Changing a minibinder against an Mrr-like domain from Clostridium perfringens

The surface we are looking at was built around one target helix, with a pair of strands toward one end and neighboring helices around it. It belonged to the restriction system protein Mrr-like N-terminal domain-containing protein of Clostridium perfringens.

The target sequence: MSLQDDLLKKINRVRVIKREISIPAKYRSIYRIAQIALILNINGRSNTCSLKKINIIISAIDDDKQENDLLNFLDSKLNNPLIVRYDPAINRALTLAYAEGIVSVNKNGAFKLTDKGITLVNEIKEGNQYFIEDILKLNRIGKRLSENIIAESIKNRGI

The starting minibinder, 64 residues long: MEEEVREIVKLAIIYLSKNMSKDFKVYSQEELDKFSDDELLELNEKLVKFYEENLEKYKDRFFQ

In silico complex, binder last:
């Protein structure tokens, strides 16, 4: 049984409803790995995102207010700088995804999907109902949140 | 590399080395703090590659 088959089996055992169920920490990490893989594929250029970009987008899909703030920023309706909060749960999920070969890290410190990561994303998109709402939210953002926009927003913070 | 990314890479090396302690030195945070960014990335690539080639030997993994 391949590593991807084991991961998909565990994902299918995870039941994540943002508003209803607390889940054990291991399964929360698996859920986060799937979200990160989707973000890299949908929102990254060449399946690649910085750590800052991953954290911004995760925050937006987990919180409707933060999603609206991000979308308004991208629509040029708000000029507030983007806020990056590093979440230990995301760092743990990235640690495991990197260690298990789902993502790689380039010399600039950006995260990129591996071939295993791309296979995982394709499996999620084809057969996993638990990420339908997340995928819709990620598609609203699309590729509009570029690394340059993030860098400029952070540089302008406090002006 | 950003310090948070460097931290993630170090933790991944510790995770993999513990799972493969029969074949690799178990690294501590303190030891890895002395590595350059390039050394950390090279070490992790080596560990991941070996792990991928030896999956049946190392069944007690997060995803197993």
């Amino acid at each position: 049984m391949s590593l991807q088959d084991d991961l998909l089996k565990k994902i299918n055992r995870v039941r994540v409803i943002k508003r209803e169920i607390s889940i054990p920490a291991k399964y929360r990490s698996i859920y986060r790995i799937a979200q990160i893989a989707l973000i890299l594929n949908i929102n990254g250029r060449s399946n690649t995102c910085s750590l800052k970009k991953i954290n911004i987008i995760i925050s937006a899909i987990d919180d409707d207010k933060q999603e609206n703030d991000l979308l308004n920023f991208l629509d040029s309706k708000l000029n507030n700088p983007l806020i990056v909060r590093y979440d230990p749960a995301i760092n743990r999920a990235l640690t495991l995804a990197y260690a298990e070969g789902i993502v790689s890290v380039n010399k600039n410190g950006a995260f990129k999907l591996t071939d295993k990561g791309i296979t995982l994303v394709n499996e999620i998109k084809e057969g996993n109902q638990y990420f339908i709402e997340d995928i819709l939210k990620l598609n609203r953002i699309g590729k509009r949140l570029s690394e340059n926009i993030i860098a400029e927003s952070i540089k302008n913070r406090g002006i | 590399m950003e310090e948070e990314v460097r931290e993630i890479v170090k933790l991944a090396i510790i995770y993999l080395s513990k799972n493969m302690s029969k074949d690799f030195k178990v690294y501590s945070q303190e030891e890895l703090d002395k590595f350059s960014d390039d050394e950390l990335l090279e070490l992790n690539e080596k560990l991941v590659k070996f792990y991928e080639e030896n999956l049946e030997k190392y069944k007690d993994r997060f995803f197993q």

Every structure and every shift in binding here was computed, and none was measured. At the outset, the binder's first helix lay along target Asn91 to Glu100, with further contacts from its third helix and both termini. Each mutant was made from the running best and compared with it.

1. Now, when it came to D38W and E52Q, predicted binding stayed about where it was. In the binder's third helix, Asp38 had formed a salt bridge with target Lys107, which tryptophan only grazed. Position 52 went from marginal contact to a hydrogen bond with the backbone of target Glu100. Gain and loss may have cancelled, and the starting design stayed.

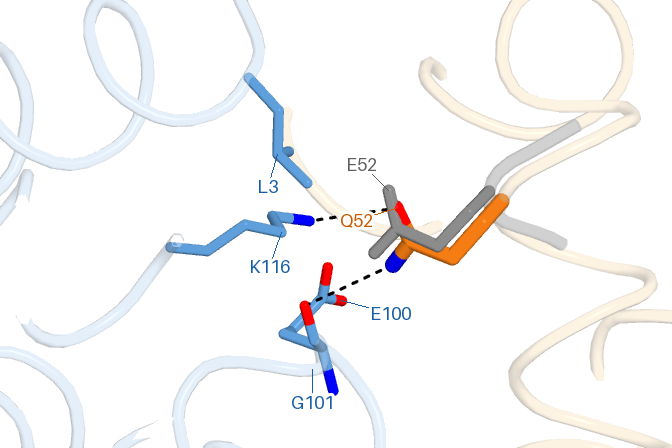
E52Q near target Glu100, Gly101 and Lys116, with the old side chain gray, the new one orange and target residues blue. Dashes in these pictures mark polar contacts in a single prediction; the discussion ignores those that don't recur across predictions.

2. The changes were E4Q and L11I, and the binder's predicted hold became looser. In its first helix, Glu4 had rested against target Leu51 and Tyr86 and hydrogen-bonded to Asn91, while Leu11 skimmed target Thr95. The mutant could not be placed reliably, so the cause remained open. Neither change was kept.

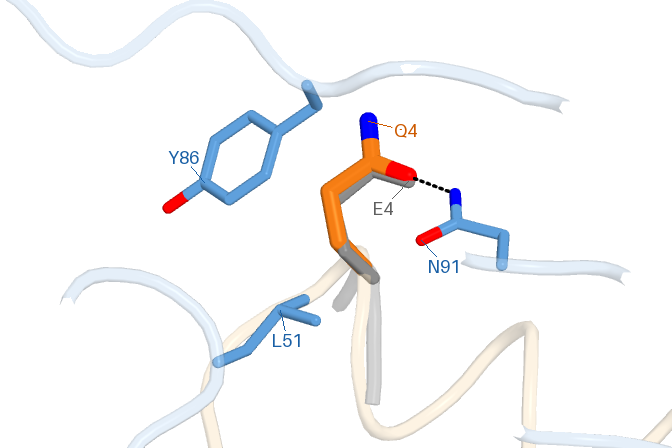
E4Q with target Leu51, Tyr86 and Asn91.

3. The complex bearing A12S and D60S was predicted to be far tighter than with the running best. In the binder's first helix, Ala12 had nestled against target Tyr98 and Ala99. Serine, scarcely larger, kept the Tyr98 contact and hydrogen-bonded to the Ala99 backbone. In the binder's tail, Asp60 had lacked a steady partner, whereas Ser60 hydrogen-bonded to target Glu100, perhaps also easing repulsion between two acids. Both changes were carried forward, their contributions unseparated.

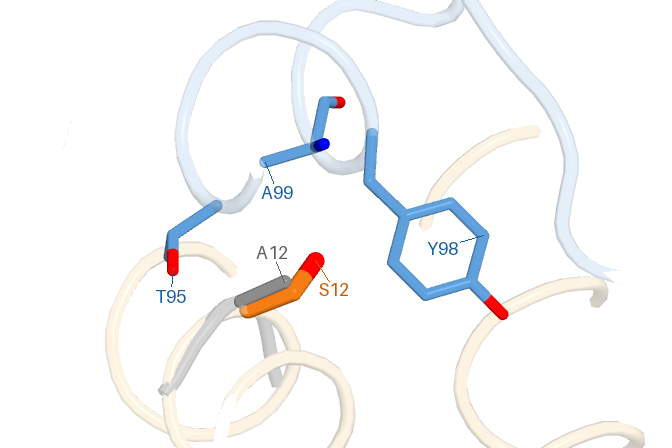
A12S with target Thr95, Tyr98 and Ala99.

4. With E4Q, L11E and F62L, modelled binding hardly moved. Binder Gln4 preserved the hydrogen bond to target Asn91, and position 11 remained peripheral. In the tail, Phe62 had covered target Ser29, Ile30, Ile33, Leu96 and Glu100. Leucine lost Ser29 and Leu96, but its backbone bonded to target Lys10, possibly compensating. The running best stood.

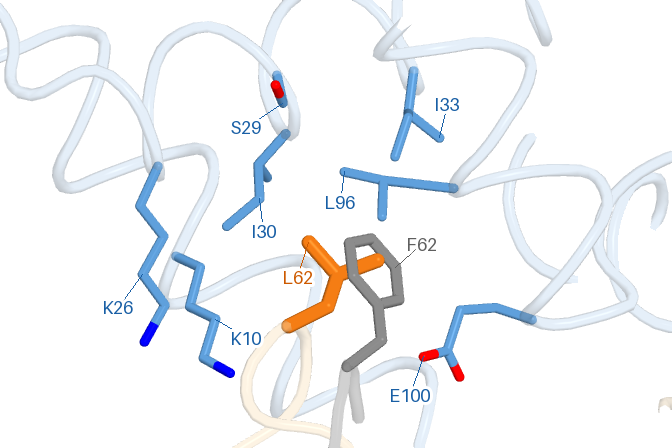
F62L with target Lys10, Ile30, Ile33, Leu96 and Glu100.

5. Next came E4L and L41R, and the predicted hold was far looser, with no dependable bound structure. Leucine could not supply binder Glu4's hydrogen bond to target Asn91, and arginine put a charge where the third helix's Leu41 had met target Val105. Either could have hurt, and both were dropped.

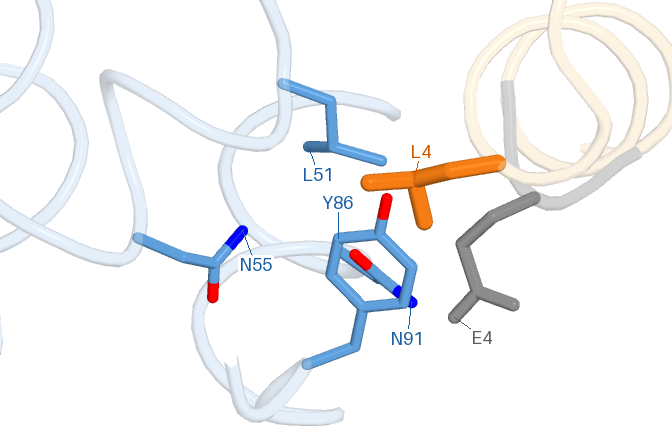
E4L laid onto the earlier design's pose, with target Leu51, Tyr86 and Asn91.

6. The complex carrying V9A, Y15F and E52H was predicted to be looser. Binder Val9 had touched target Tyr98 and Val105, but alanine scarcely reached Tyr98. Binder Phe15 still lay against target Leu96 and Ala99, without the hydroxyl that had bonded to Glu100. Those losses apparently outweighed a new bond from binder His52 to that glutamate's backbone, and the mutant was set aside.

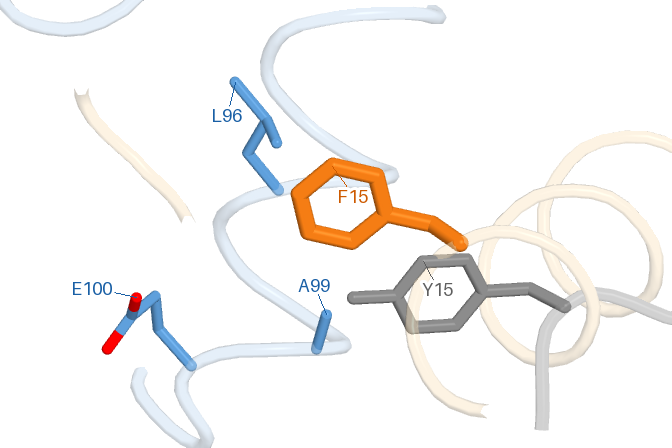
Y15F with target Leu96, Ala99 and Glu100.

7. When it came to E4Q and K22D, computed binding got much worse. This time binder Gln4 lost target Asn91, while retaining Leu51 and Tyr86. Position 22, in a binder loop, had no lasting target contact before or after. Its charge reversal may have mattered indirectly, but the contacts did not explain so large a drop. The pair was discarded.

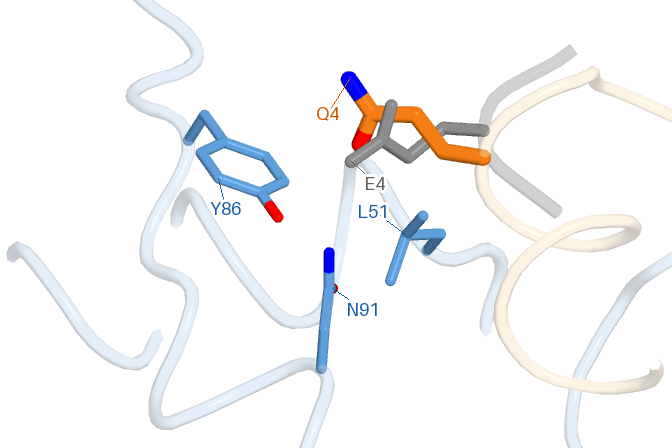
E4Q beside target Leu51, Tyr86 and Asn91.

8. The changes were L11Q, L16W and F62N, and the expected effect was a much looser hold. Binder position 11 stayed marginal. Binder Trp16 kept leucine's contact with target Ala99 and added a bond to its backbone, but binder Tyr51 lost target Glu100. Polar Asn62 abandoned the whole patch that phenylalanine had covered, a plausible cost. Nothing was carried forward.

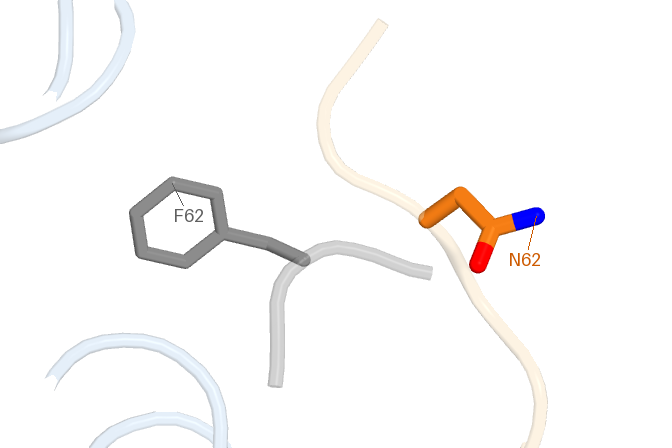
F62N, with the old binder laid onto the new pose and no target residue near enough to draw.

9. The complex with I8F and L41Q was predicted to be far looser, and its arrangement was uncertain. Binder Ile8 had sat among target Leu51, Asn91, Leu94, Thr95 and Phe111, a pocket perhaps too snug for an aromatic ring. Glutamine also replaced the hydrophobic partner of target Val105. The running best remained.

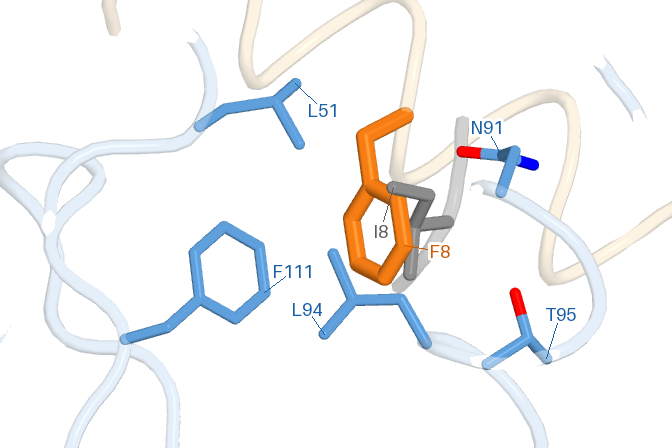
I8F among target Leu51, Asn91, Leu94, Thr95 and Phe111.

10. Now, for E4Q and L11E, predicted binding stayed roughly level. Binder Gln4 kept the hydrogen bond to target Asn91, and Glu11 gained one to target Thr95, though binder Glu2 lost its packing against target Tyr86. This suggested that position 4 could manage without a charge, at least alongside Glu11. Neither change was adopted.

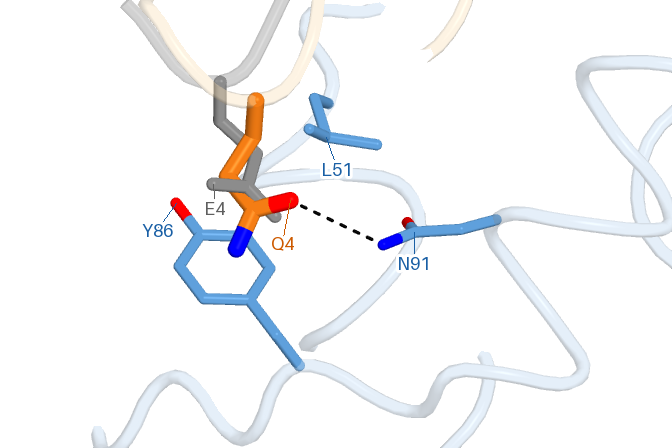
E4Q near target Leu51, Tyr86 and Asn91.

11. Then came L11G and Q64N, leaving the modelled hold neither clearly tighter nor looser. Like leucine, binder Gly11 only brushed target Thr95, so little packing seemed at stake. The binder's previously unengaged last residue made a backbone hydrogen bond to target Lys26. The running best was unchanged.

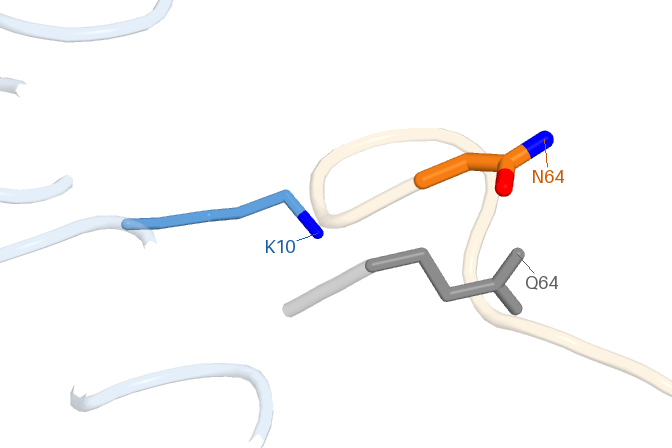
Q64N near target Lys10, with the old binder laid onto the new pose.

12. The complex bearing M1S and L16K was expected to be much looser. Binder Met1 had leaned on target Gly109, and binder Leu16 on target Ala99. Making both side chains polar may have weakened the two ends of the first helix's footprint, though no trustworthy structure emerged to confirm it. Both changes were dropped.

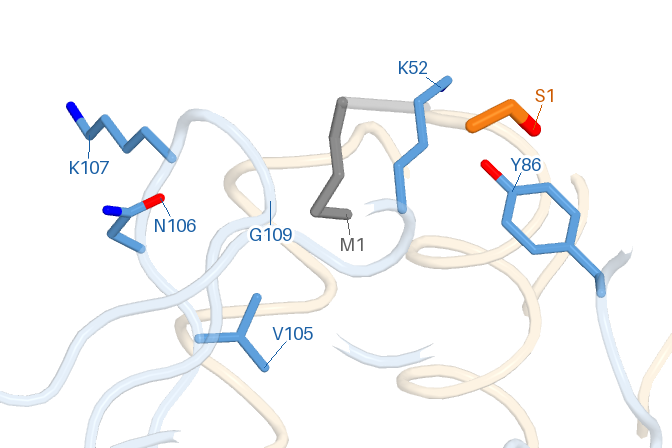
M1S laid onto the earlier design's pose, with target Lys52, Tyr86 and Gly109.

13. As for I8G, Y15F and L16M, predicted binding got far worse, and the binder found no reliable placement. Glycine removed the side chain that had filled the pocket by target Leu94 and Phe111, and it also tends to destabilize helices. Still, the missing hydroxyl toward target Glu100, or methionine beside target Ala99, could have contributed. None was retained.

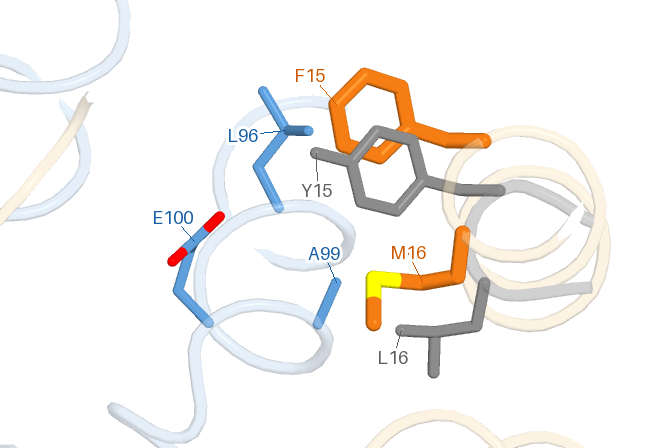
Y15F and L16M with target Leu96, Ala99 and Glu100.

14. The changes were L16F, F62M and F63Q, and the computed hold was far looser. A bulkier residue replaced the leucine facing target Ala99, while the binder's tail lost both rings, including Phe63, which had touched target Glu100 and Ile102. Without a credible bound structure, crowding and lost hydrophobic contact remained guesses. The running best stayed.

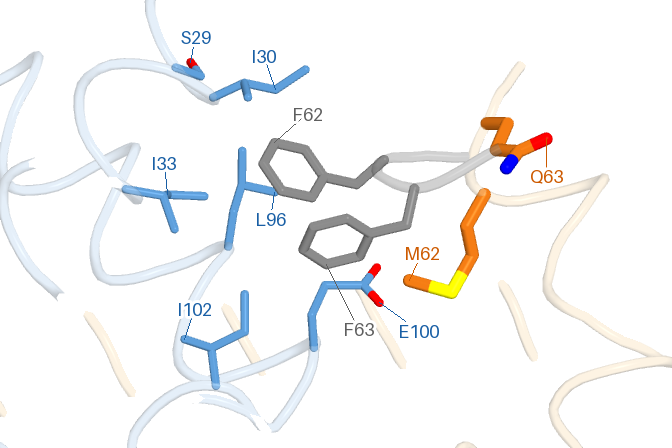
F62M and F63Q laid onto the earlier design's pose, with target Ile30, Ile33, Glu100 and Ile102.

15. The complex carrying V9I and S12L was predicted to be much looser, with no settled geometry. Binder Val9 and Ser12 had both pressed against target Tyr98. Enlarging them may have held the helices apart, and leucine could not make serine's bond to the backbone of target Ala99. This pair was also discarded.

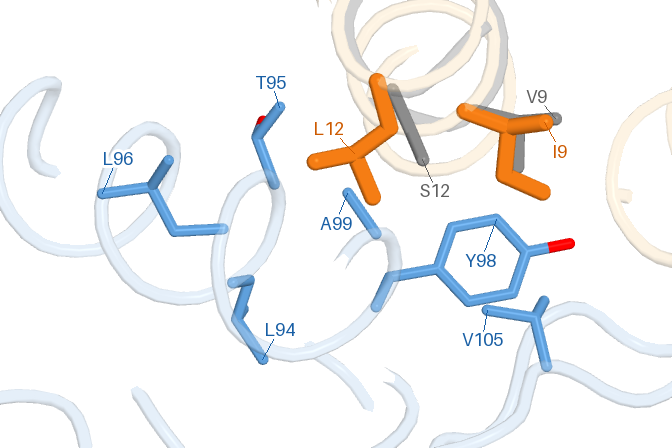
S12L and V9I laid onto the earlier design's pose, with target Tyr98, Ala99 and Val105.

16. When it came to E52Y, S60T and F63L, modelled binding fell sharply. Binder Tyr52 gained contacts with target Lys116 and the Glu100 backbone. However, binder Thr60 lost serine's bond to that glutamate, Tyr51 stopped packing against it, and Leu63 shifted to target Ile30 and Ile33. A poorer fit around target Glu100 was one possible explanation, and nothing was kept.

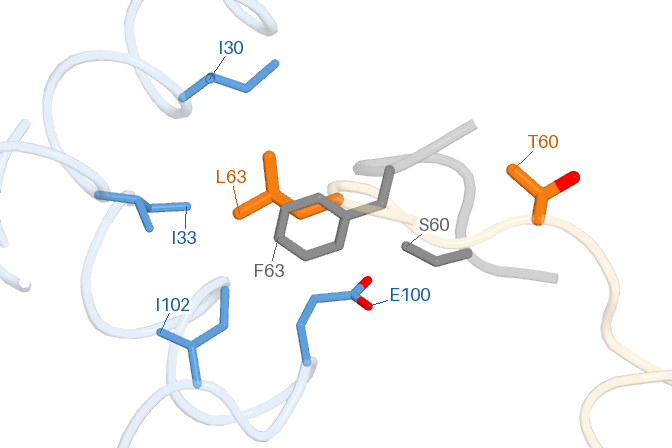
F63L and S60T with target Ile30, Ile33, Glu100 and Ile102.

17. The changes were E45D, R61L and F62L, and the predicted hold was tighter. Binder Arg61 had only grazed target Lys26. Now the backbones of Leu61 and Leu62 both hydrogen-bonded to target Glu100, although binder Tyr15 lost its own bond there. Leu62 traded target Ser29, Ile30 and Ile33 for Leu7, and the previously unengaged binder position 45 just reached target Tyr98. F62L had brought no gain in mutant 4, so the benefit may have come from the tail resettling as a whole. All three were kept.

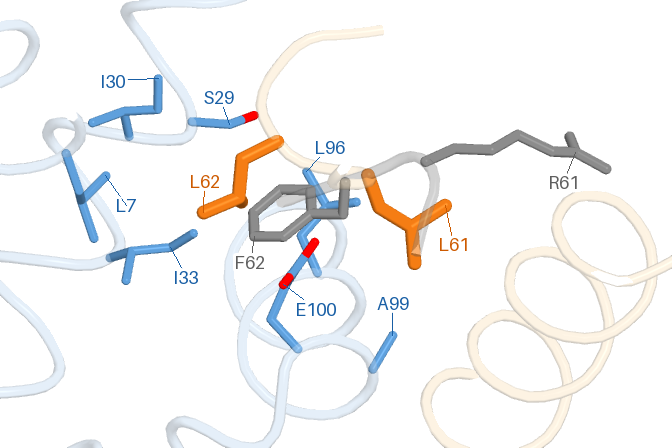
F62L and R61L with target Leu7, Ile30, Leu96 and Glu100.

The overall best was therefore mutant 17, carrying A12S, E45D, D60S, R61L and F62L. Its interface was confidently modelled, and it was predicted to bind far better than the start.

Its sequence: MEEEVREIVKLSIIYLSKNMSKDFKVYSQEELDKFSDDELLELNDKLVKFYEENLEKYKSLLFQ

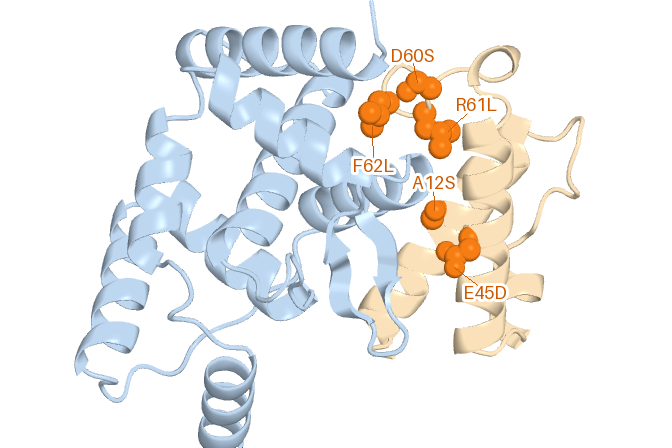
The whole final complex, with the target pale blue, the binder pale orange and side chains that differ from the start as orange spheres.

So what did this target want? The predictions favored a binder helix with aliphatic Val5 and Ile8 against target Leu51 and Phe111, compact Val9 and Ser12 against target Tyr98, and Tyr15 and Leu16 over target Leu96 and Ala99. They favored a hydrogen-bonding side chain at binder position 4 for target Asn91, and leucine at 41 for target Val105. Around target Glu100, they favored hydrogen bonds from binder Tyr51, Ser60 and the tail backbone, with hydrophobic residues at 62 and 63.

Because the changes came in groups, the cautions were inferences too: avoid resizing binder Ile8, crowding position 12, replacing Leu16, or making positions 41, 62 and 63 polar.